The target was the RIIa domain-containing protein from Rhodosorus marinus.

Target sequence: MEEASAEEDLISEVEAVLRELTKECLRTQPKDMPGFCRSFLAPGSSGSEPDPVRPGLKQRPDDWLEFSTELEQTLKDLTKACLLEKPRDVRNFCYSYFQRRIGNK

Starting nanobody, numbered sequentially along the chain: EVQLVESGGGLVQAGGSLRLSCAASGSISRIVWAGWYRQAPGKQRVVVASIISPSFILYSNSVKGRFTISRDNAKNTVYLQMNSLKPEDTAVYYCWLLDADGLEYWGQGTQVTVSS

Structure prediction before any mutation:
């Protein structure tokens, strides 16, 4: 019973982080998605501070399928990692997740 | 101007079923992510289910196996099929959509009441 409640709290926290991340990725449509996601999640970043036109360019209609496919796969992989590891601080876990992905390039 | 129109709520006995629908009115960009949230009396609004694609669906554990979220992209509509309803499912259910421009939309909510 306590385990089921803890899992529901985890799912809600993961969903909240994914929702904010997805919203910003859609607004900016970054070419370097792991780099953008790490920067957005970095400690001390507000994520909503306006530098209104610098990250990413929304100029490639023919690229939408490629972008949306990468976004969906990124969110799936991140979600799986969160549900497996069950971190206490989901946002910080997601930041570290992208740090490791960038480091493995 | 975009507004979300929710329908399908109501009163149902425990063990029963309801199907919620949420349709966007007006001009909306491609819907990327859609979901249903609920708020029980005295509680915070929490996620019930959300869907990006048929292969990326997230359910809260309390509804997994009983509720099914789906979407019809041609109609800009998202659905929540609720089976095996329990009194604990009693809440106001809110539709949420996120479009390709990163804009969020929330419905006004529809009441679901499950009597024992």
């Amino acid at each position: 019973m306590e385990e089921a409640s803890a899992e529901e709290d985890l799912i809600s926290e993961v969903e909240a982080v994914l929702r904010e991340l997805t919203k910003e990725c859609l607004r900016t449509q970054p070419k370097d998605m792991p780099g953008f996601c790490r920067s957005f999640l970095a400690p001390g970043s507000s994520g909503s501070e306006p530098d209104p036109v610098r990250p990413g360019l929304k100029q490639r209609p023919d690229d939408w399928l490629e972008f949306s496919t990468e976004l969906e796969q990124t969110l799936k992989d991140l979600t799986k990692a969160c549900l497996l590891e069950k971190p206490r601080d989901v946002r910080n876990f997601c930041y570290s997740y992208f740090q490791r992905r960038i480091g493995n390039k | 101007e975009v507004q979300l129109v929710e329908s399908g709520g109501g009163l149902v006995q425990a063990g029963g079923s309801l199907r919620l629908s949420c349709a966007a009115s007006g001009s909306i960009s491609r819907i990327v992510w859609a979901g249903w949230y609920r708020q029980a009396p005295g509680k915070q609004r929490v996620v019930v289910a959300s869907i990006i694609s048929p292969s990326f669906i997230l359910y809260s554990n309390s509804v997994k196996g009983r509720f099914t979220i789906s979407r019809d992209n041609a109609k800009n509509t998202v659905y929540l099929q609720m089976n095996s309803l329990k009194p604990e499912d009693t809440a106001v259910y809110y539709c949420w959509l996120l479009d390709a421009d990163g804009l969020e939309y929330w419905g006004q909510g529809t009441q679901v009441t499950v009597s024992s």

Every structure and binding effect described here was a computed prediction, and none was measured.

## Round 1: positions 30, 100 and 104

The binder took three swaps: R to Y at position 30, A to M at position 100 and E to W at position 104. Set against the starting design, its predicted binding was inferior.

Originally, R30 in CDR1 and A100 in CDR3 had rested against the target's W64, while E104 formed salt bridges with the target's R19 and K23. Tryptophan could not supply that negative charge, but the variant could not be placed reliably, and no single swap could be blamed.

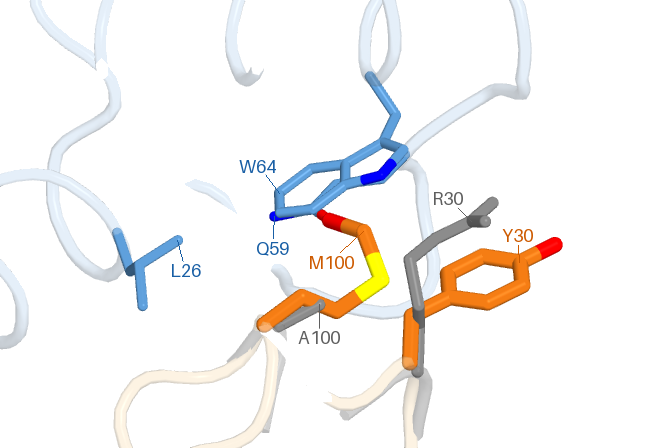
The binder's A to M at position 100 and R to Y at position 30 near target L26, Q59 and W64, with old side chains gray, new ones orange and target residues blue. Dashes in these pictures mark polar contacts in a single prediction; the text goes by what most predictions agree on, which may be fewer bonds.

## Round 2: position 56

Next came F to I at position 56, in the binder's CDR2. The variant behaved as a compromised binder in the prediction.

The phenylalanine had lain across the target's E72, L75, K76 and T79. With isoleucine, no trustworthy binding position emerged. Both residues are hydrophobic, so the broad, flat shape of the ring may have mattered.

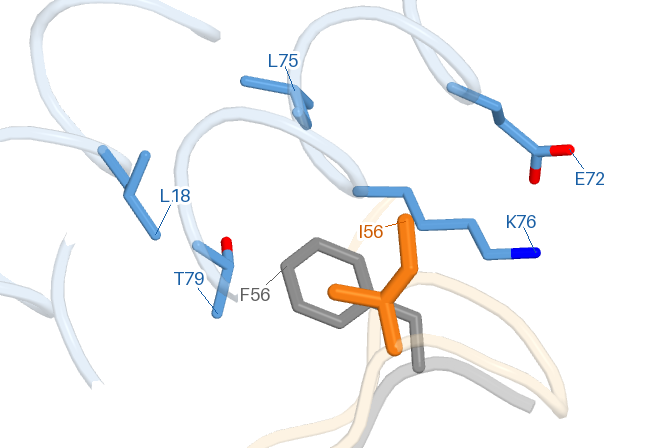
F to I at binder position 56, with target L18, E72, L75, K76 and T79.

## Round 3: position 56

With F to S at position 56, the binder appeared to hold the target less tightly in the model.

Again the complex was too uncertain to read. A small, polar serine presumably could not cover the target's L75 and the carbon stretch of K76 as the ring had.

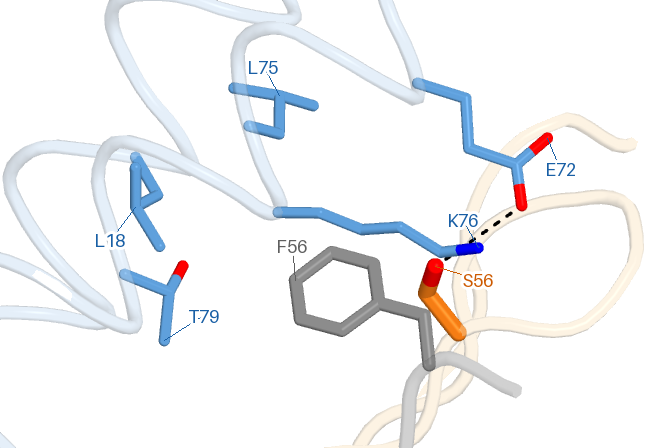
F to S at binder position 56, with target L18, E72, L75, K76 and T79.

## Round 4: position 100

This round tried A to F at position 100. Benchmarked against the starting design, still the current lead, it ranked lower for predicted binding.

The binder's alanine had touched the target's W64. A ring beside a tryptophan might have stacked, but the variant found no dependable placement, leaving the cause open.

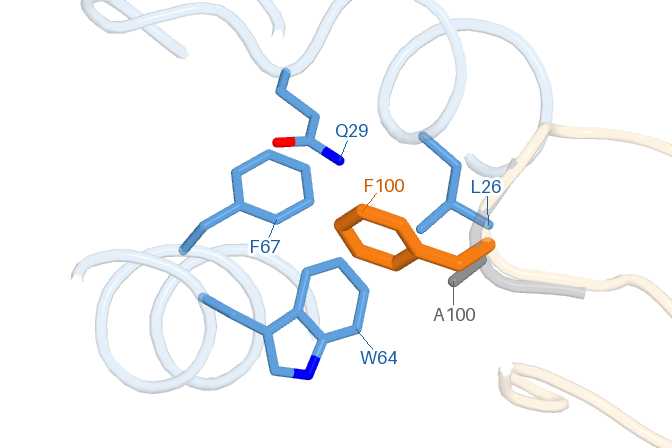
A to F at binder position 100, laid onto the earlier design's pose, with target L26, Q29, W64 and F67.

## Round 5: positions 32, 58 and 96

Three swaps came together: V to Y at position 32, L to I at position 58 and W to D at position 96. According to the prediction, they made the binder far better at holding the target, and this became the current lead.

In CDR1, valine had reached the target's L26 and W64; tyrosine also reached T22 and L71, spanning a largely hydrophobic patch. In CDR2, I58 kept contact with the target's E15 but let go of I11. In CDR3, D96 replaced packing against the target's R19 with a salt bridge. The binder's S50 also gained a hydrogen bond to target E15. This round alone could not divide the credit.

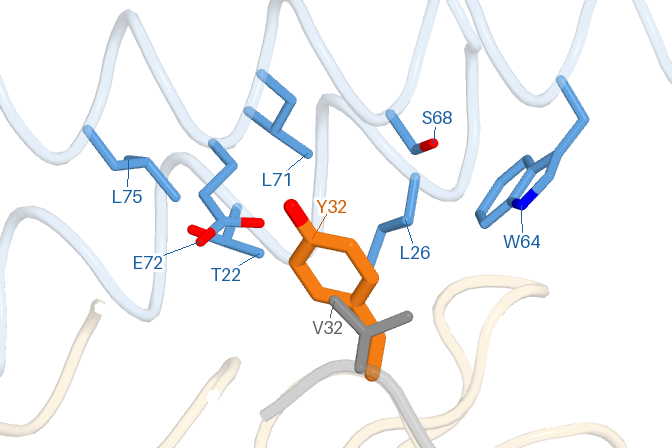
V to Y at binder position 32, with target residues including T22, L26, W64 and L71.

## Round 6: positions 56, 102 and 104

The swaps were F to N at position 56, G to N at position 102 and E to D at position 104. Set against the current lead, the variant's computed binding was far inferior.

In the lead, F56 covered the target's L75 and K76, the G102 backbone hydrogen-bonded to target R27, and E104 paired with target R19 and K23. The variant's placement was unreliable. Losing the ring fitted the earlier results at 56, though replacing glycine or shortening the acid could also have contributed.

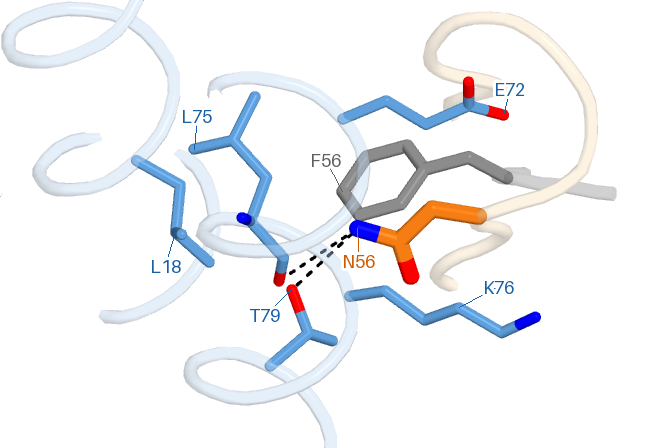
F to N at binder position 56, with target L18, E72, L75, K76 and T79.

## Round 7: position 100

The variant with A to E at position 100 behaved as an improved binder in the model and became the current lead.

Like alanine, the glutamate lay against the target's W64, so the contacts did not explain the gain. One possibility was that its carbon stem met the ring while its polar tip stayed in water.

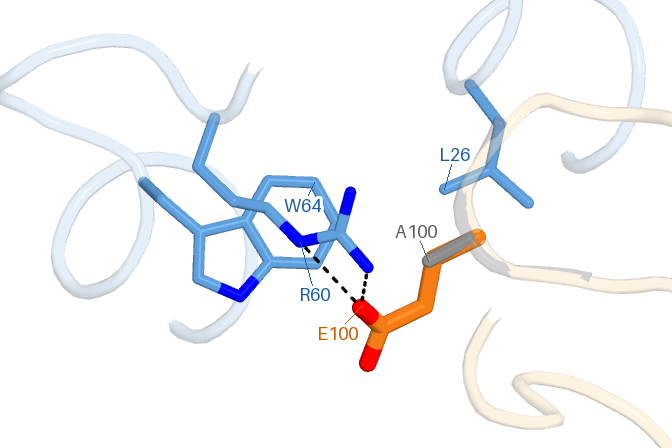
A to E at binder position 100, with target L26, R60 and W64.

## Round 8: position 32

With Y to R at position 32, the binder was predicted to grip the target far less tightly.

Tyrosine had engaged the target's T22, L26 and L71 in the current lead; arginine kept only L26. The binder's I52 and S55 also lost their hold on target E72. A flexible, charged chain seemed a poor substitute for a ring in this patch.

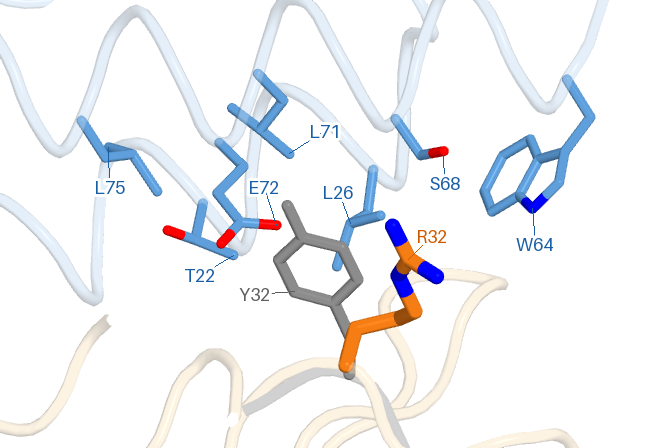
Y to R at binder position 32, with target residues including T22, L26, L71 and E72.

## Round 9: positions 56, 59 and 98

This round combined F to I at position 56, Y to F at position 59 and L to F at position 98. Benchmarked against the current lead, it ranked lower for predicted binding.

The binder's I56 still met the target's L75 and K76, and residue 59 only grazed target I11, as before. In CDR3, F98 added the target's R19 to leucine's T22, K23 and L26. Meanwhile, the binder's I52 and S53 lost contact with target E72. Isoleucine at 56 was a suspect, given round 2, but the other swaps were not tested separately.

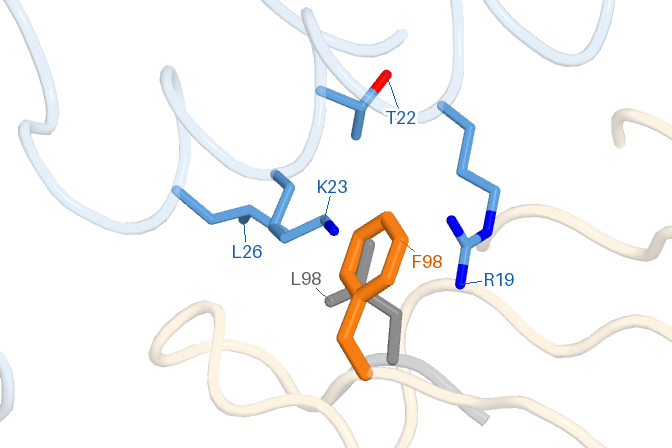
L to F at binder position 98, with target R19, T22, K23 and L26.

## Round 10: position 102

According to the prediction, G to L at position 102 made the binder far worse at holding the target.

This CDR3 glycine had only brushed the target's K23, L26 and R27, whereas leucine pressed against L26 and R27. Closer contact evidently did not help. Glycine permits backbone angles that other residues resist, and the loop may have needed them.

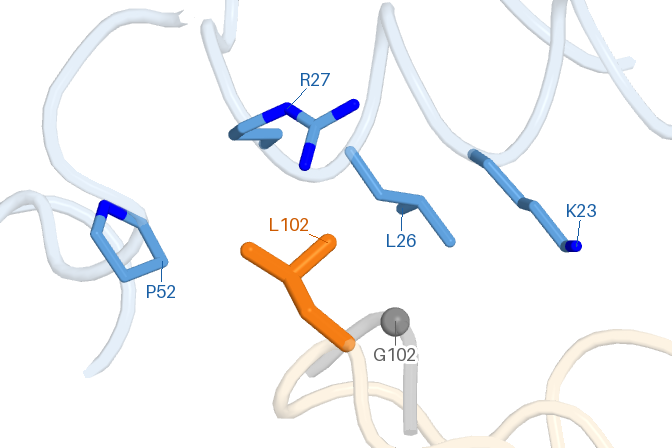
G to L at binder position 102, with target K23, L26, R27 and P52.

## Round 11: position 102

The swap here was G to F at position 102. Set against the current lead, its modelled binding was far inferior.

The ring settled against the target's L26 and R27, just as leucine had. Two differently shaped side chains with the same result suggested that the site offered little room, or depended on glycine's backbone freedom.

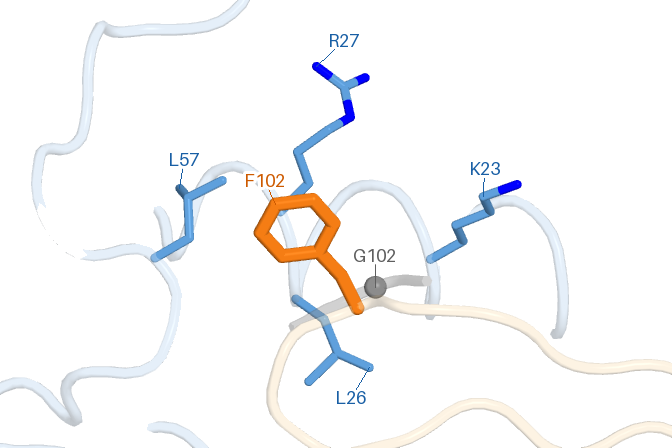
G to F at binder position 102, with target K23, L26, R27 and L57.

## Round 12: position 33

The variant with W to F at position 33 behaved, in the prediction, about like the current lead, which stayed in place.

This CDR1 tryptophan had hydrogen-bonded to the target's E15 and lain along E15, L18, R19 and T22. Phenylalanine gave up E15 but kept the rest, while the binder's Y32 gained a hydrogen bond to the backbone of target S68. Aromatic coverage of the helix seemed to matter more than the bond to E15.

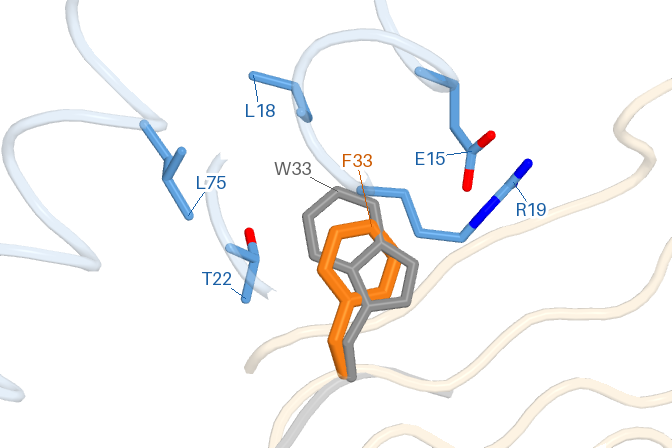
W to F at binder position 33, with target E15, L18, R19, T22 and L75.

## Round 13: positions 32, 52 and 100

With Y to V at position 32, I to F at position 52 and E to A at position 100, the binder appeared to hold the target far less tightly in the model.

Valine touched the target's L26 and W64 but missed T22 and L71. In CDR2, F52 reached beyond the target's E72 to L71 and L75, and A100 stayed against target W64. The wider reach at 52 did not rescue the combination, though its own effect remained unknown.

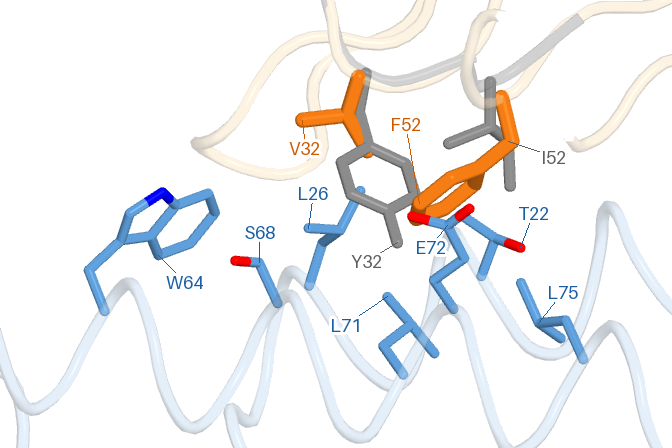
Y to V at binder position 32 and I to F at position 52, with target residues including T22, L26, L71, E72 and L75.

## Round 14: position 32

This time Y to V at position 32 came alone. Benchmarked against the current lead, it ranked far lower for predicted binding.

Valine again fell short of the target's T22 and L71, and the binder's L98 lost target L26. This isolated the tyrosine's value, and suggested that it had supplied much of the gain in round 5 by filling a space too large for valine.

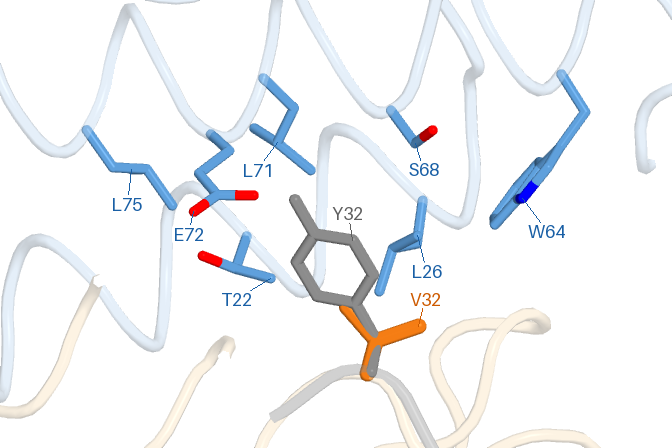
Y to V at binder position 32, with target residues including T22, L26, W64 and L71.

## Round 15: position 53

According to the prediction, S to Y at position 53 made the binder worse at holding the target.

This CDR2 serine had hydrogen-bonded to the target's E72, while tyrosine merely skimmed S68 and E72. The neighboring binder residues I52 and S55 lost E72 too. The bulky ring probably disturbed a loop whose small hydroxyl groups suited that carboxylate.

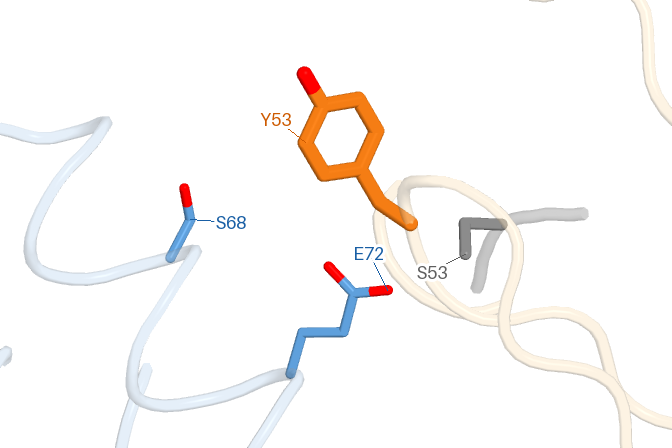
S to Y at binder position 53, with target S68 and E72.

## Round 16: position 100

The next swap was E to Q at position 100. Set against the current lead, its computed binding was essentially indistinguishable, and glutamate was retained.

Both side chains rested on the target's W64. Glutamine has a similar length and a polar tip but is neutral, so the negative charge appeared dispensable.

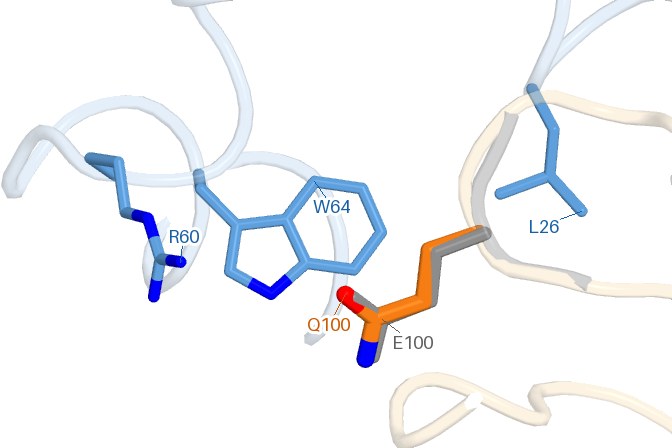
E to Q at binder position 100, with target L26, R60 and W64.

## Round 17: position 96

The variant with D to F at position 96 behaved as an improved binder in the prediction and became the current lead.

The salt bridge to the target's R19 gave way to a ring lying against that arginine. The binder's E104 also lost its bridge to R19, but gained packing against target K23, and F56 reached target T79. An aromatic face can suit arginine's flat, charged end, and may have served better than an ion pair competing with water. The starting tryptophan was never compared with either residue in isolation.

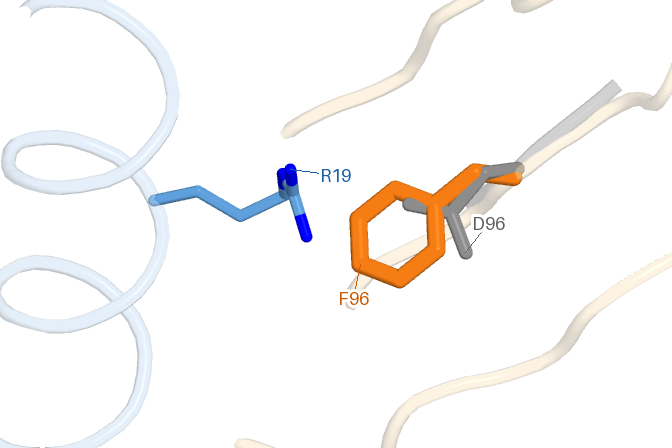
D to F at binder position 96, with target R19.

## Round 18: positions 32, 53 and 102

With Y to D at position 32, S to R at position 53 and G to E at position 102, the binder was expected to hold the target far less tightly.

No credible complex emerged. The swaps removed the ring that had covered target T22, L26 and L71, the serine bonded to target E72, and the glycine beside target R27. Each position had already proved sensitive alone, so any could have contributed.

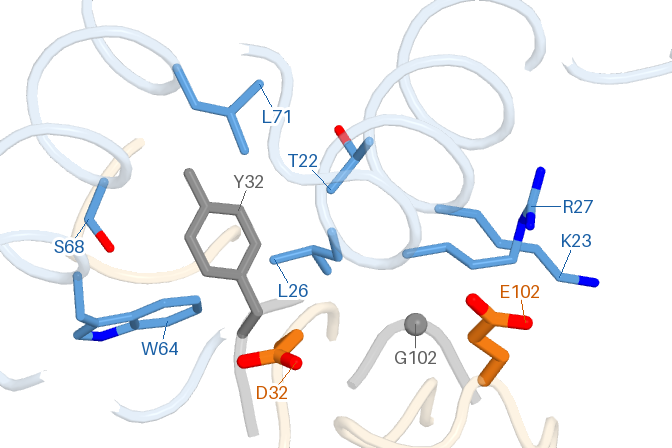
Y to D at binder position 32 and G to E at position 102, with target residues including T22, K23, L26, R27 and L71.

## Round 19: position 100

This round tried E to L at position 100. Benchmarked against the current lead, it ranked far lower for predicted binding.

Leucine still met the target's W64, so the contacts offered no explanation. Glutamate and glutamine had fared well here, alanine less well, and phenylalanine and leucine poorly, which suggested a preference for a longer side chain with a polar end.

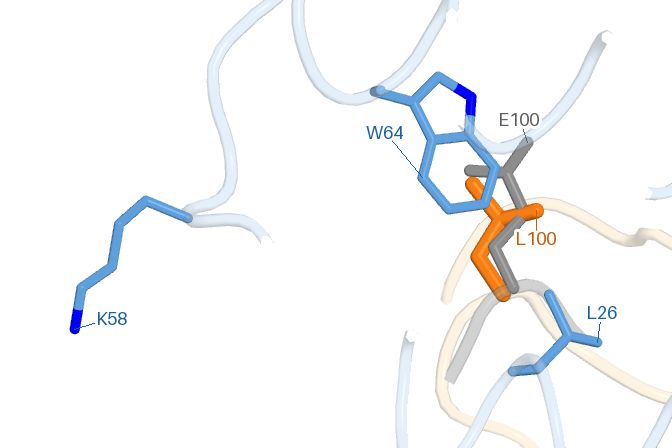
E to L at binder position 100, with target L26, K58 and W64.

## What the predictions favored

The best design overall came from round 17, with a confidently modelled interface and predicted binding far better than the start. It carried V to Y at position 32, L to I at position 58, W to F at position 96 and A to E at position 100.

Final sequence: EVQLVESGGGLVQAGGSLRLSCAASGSISRIYWAGWYRQAPGKQRVVVASIISPSFIIYSNSVKGRFTISRDNAKNTVYLQMNSLKPEDTAVYYCFLLDEDGLEYWGQGTQVTVSS

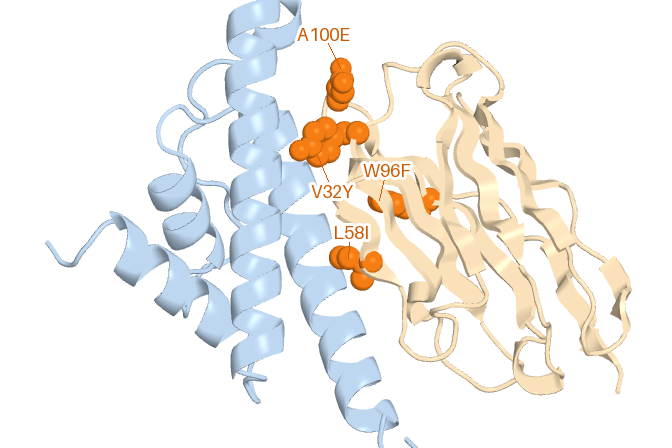
The whole final complex, with the target pale blue, the binder pale orange and the side chains that differ from the start as orange spheres.

The predictions favored aromatic side chains against the target's helices: tyrosine at binder position 32 across T22, L26 and L71, tryptophan or phenylalanine at 33 along L18, R19 and T22, phenylalanine at 56 over L75 and K76, and phenylalanine at 96 against R19. Elsewhere they favored serine at binder position 53 for target E72, glutamate or glutamine at 100 beside target W64, and glycine at 102.

The binder's Y37, S50, L98 and E104 also held the target's E15-to-L26 stretch, though none was tested alone, and I58 had no demonstrated benefit. The predictions argued against valine or arginine at binder position 32, isoleucine or serine at 56, tyrosine at 53, and large hydrophobic residues at 100 or 102, even where those added contact.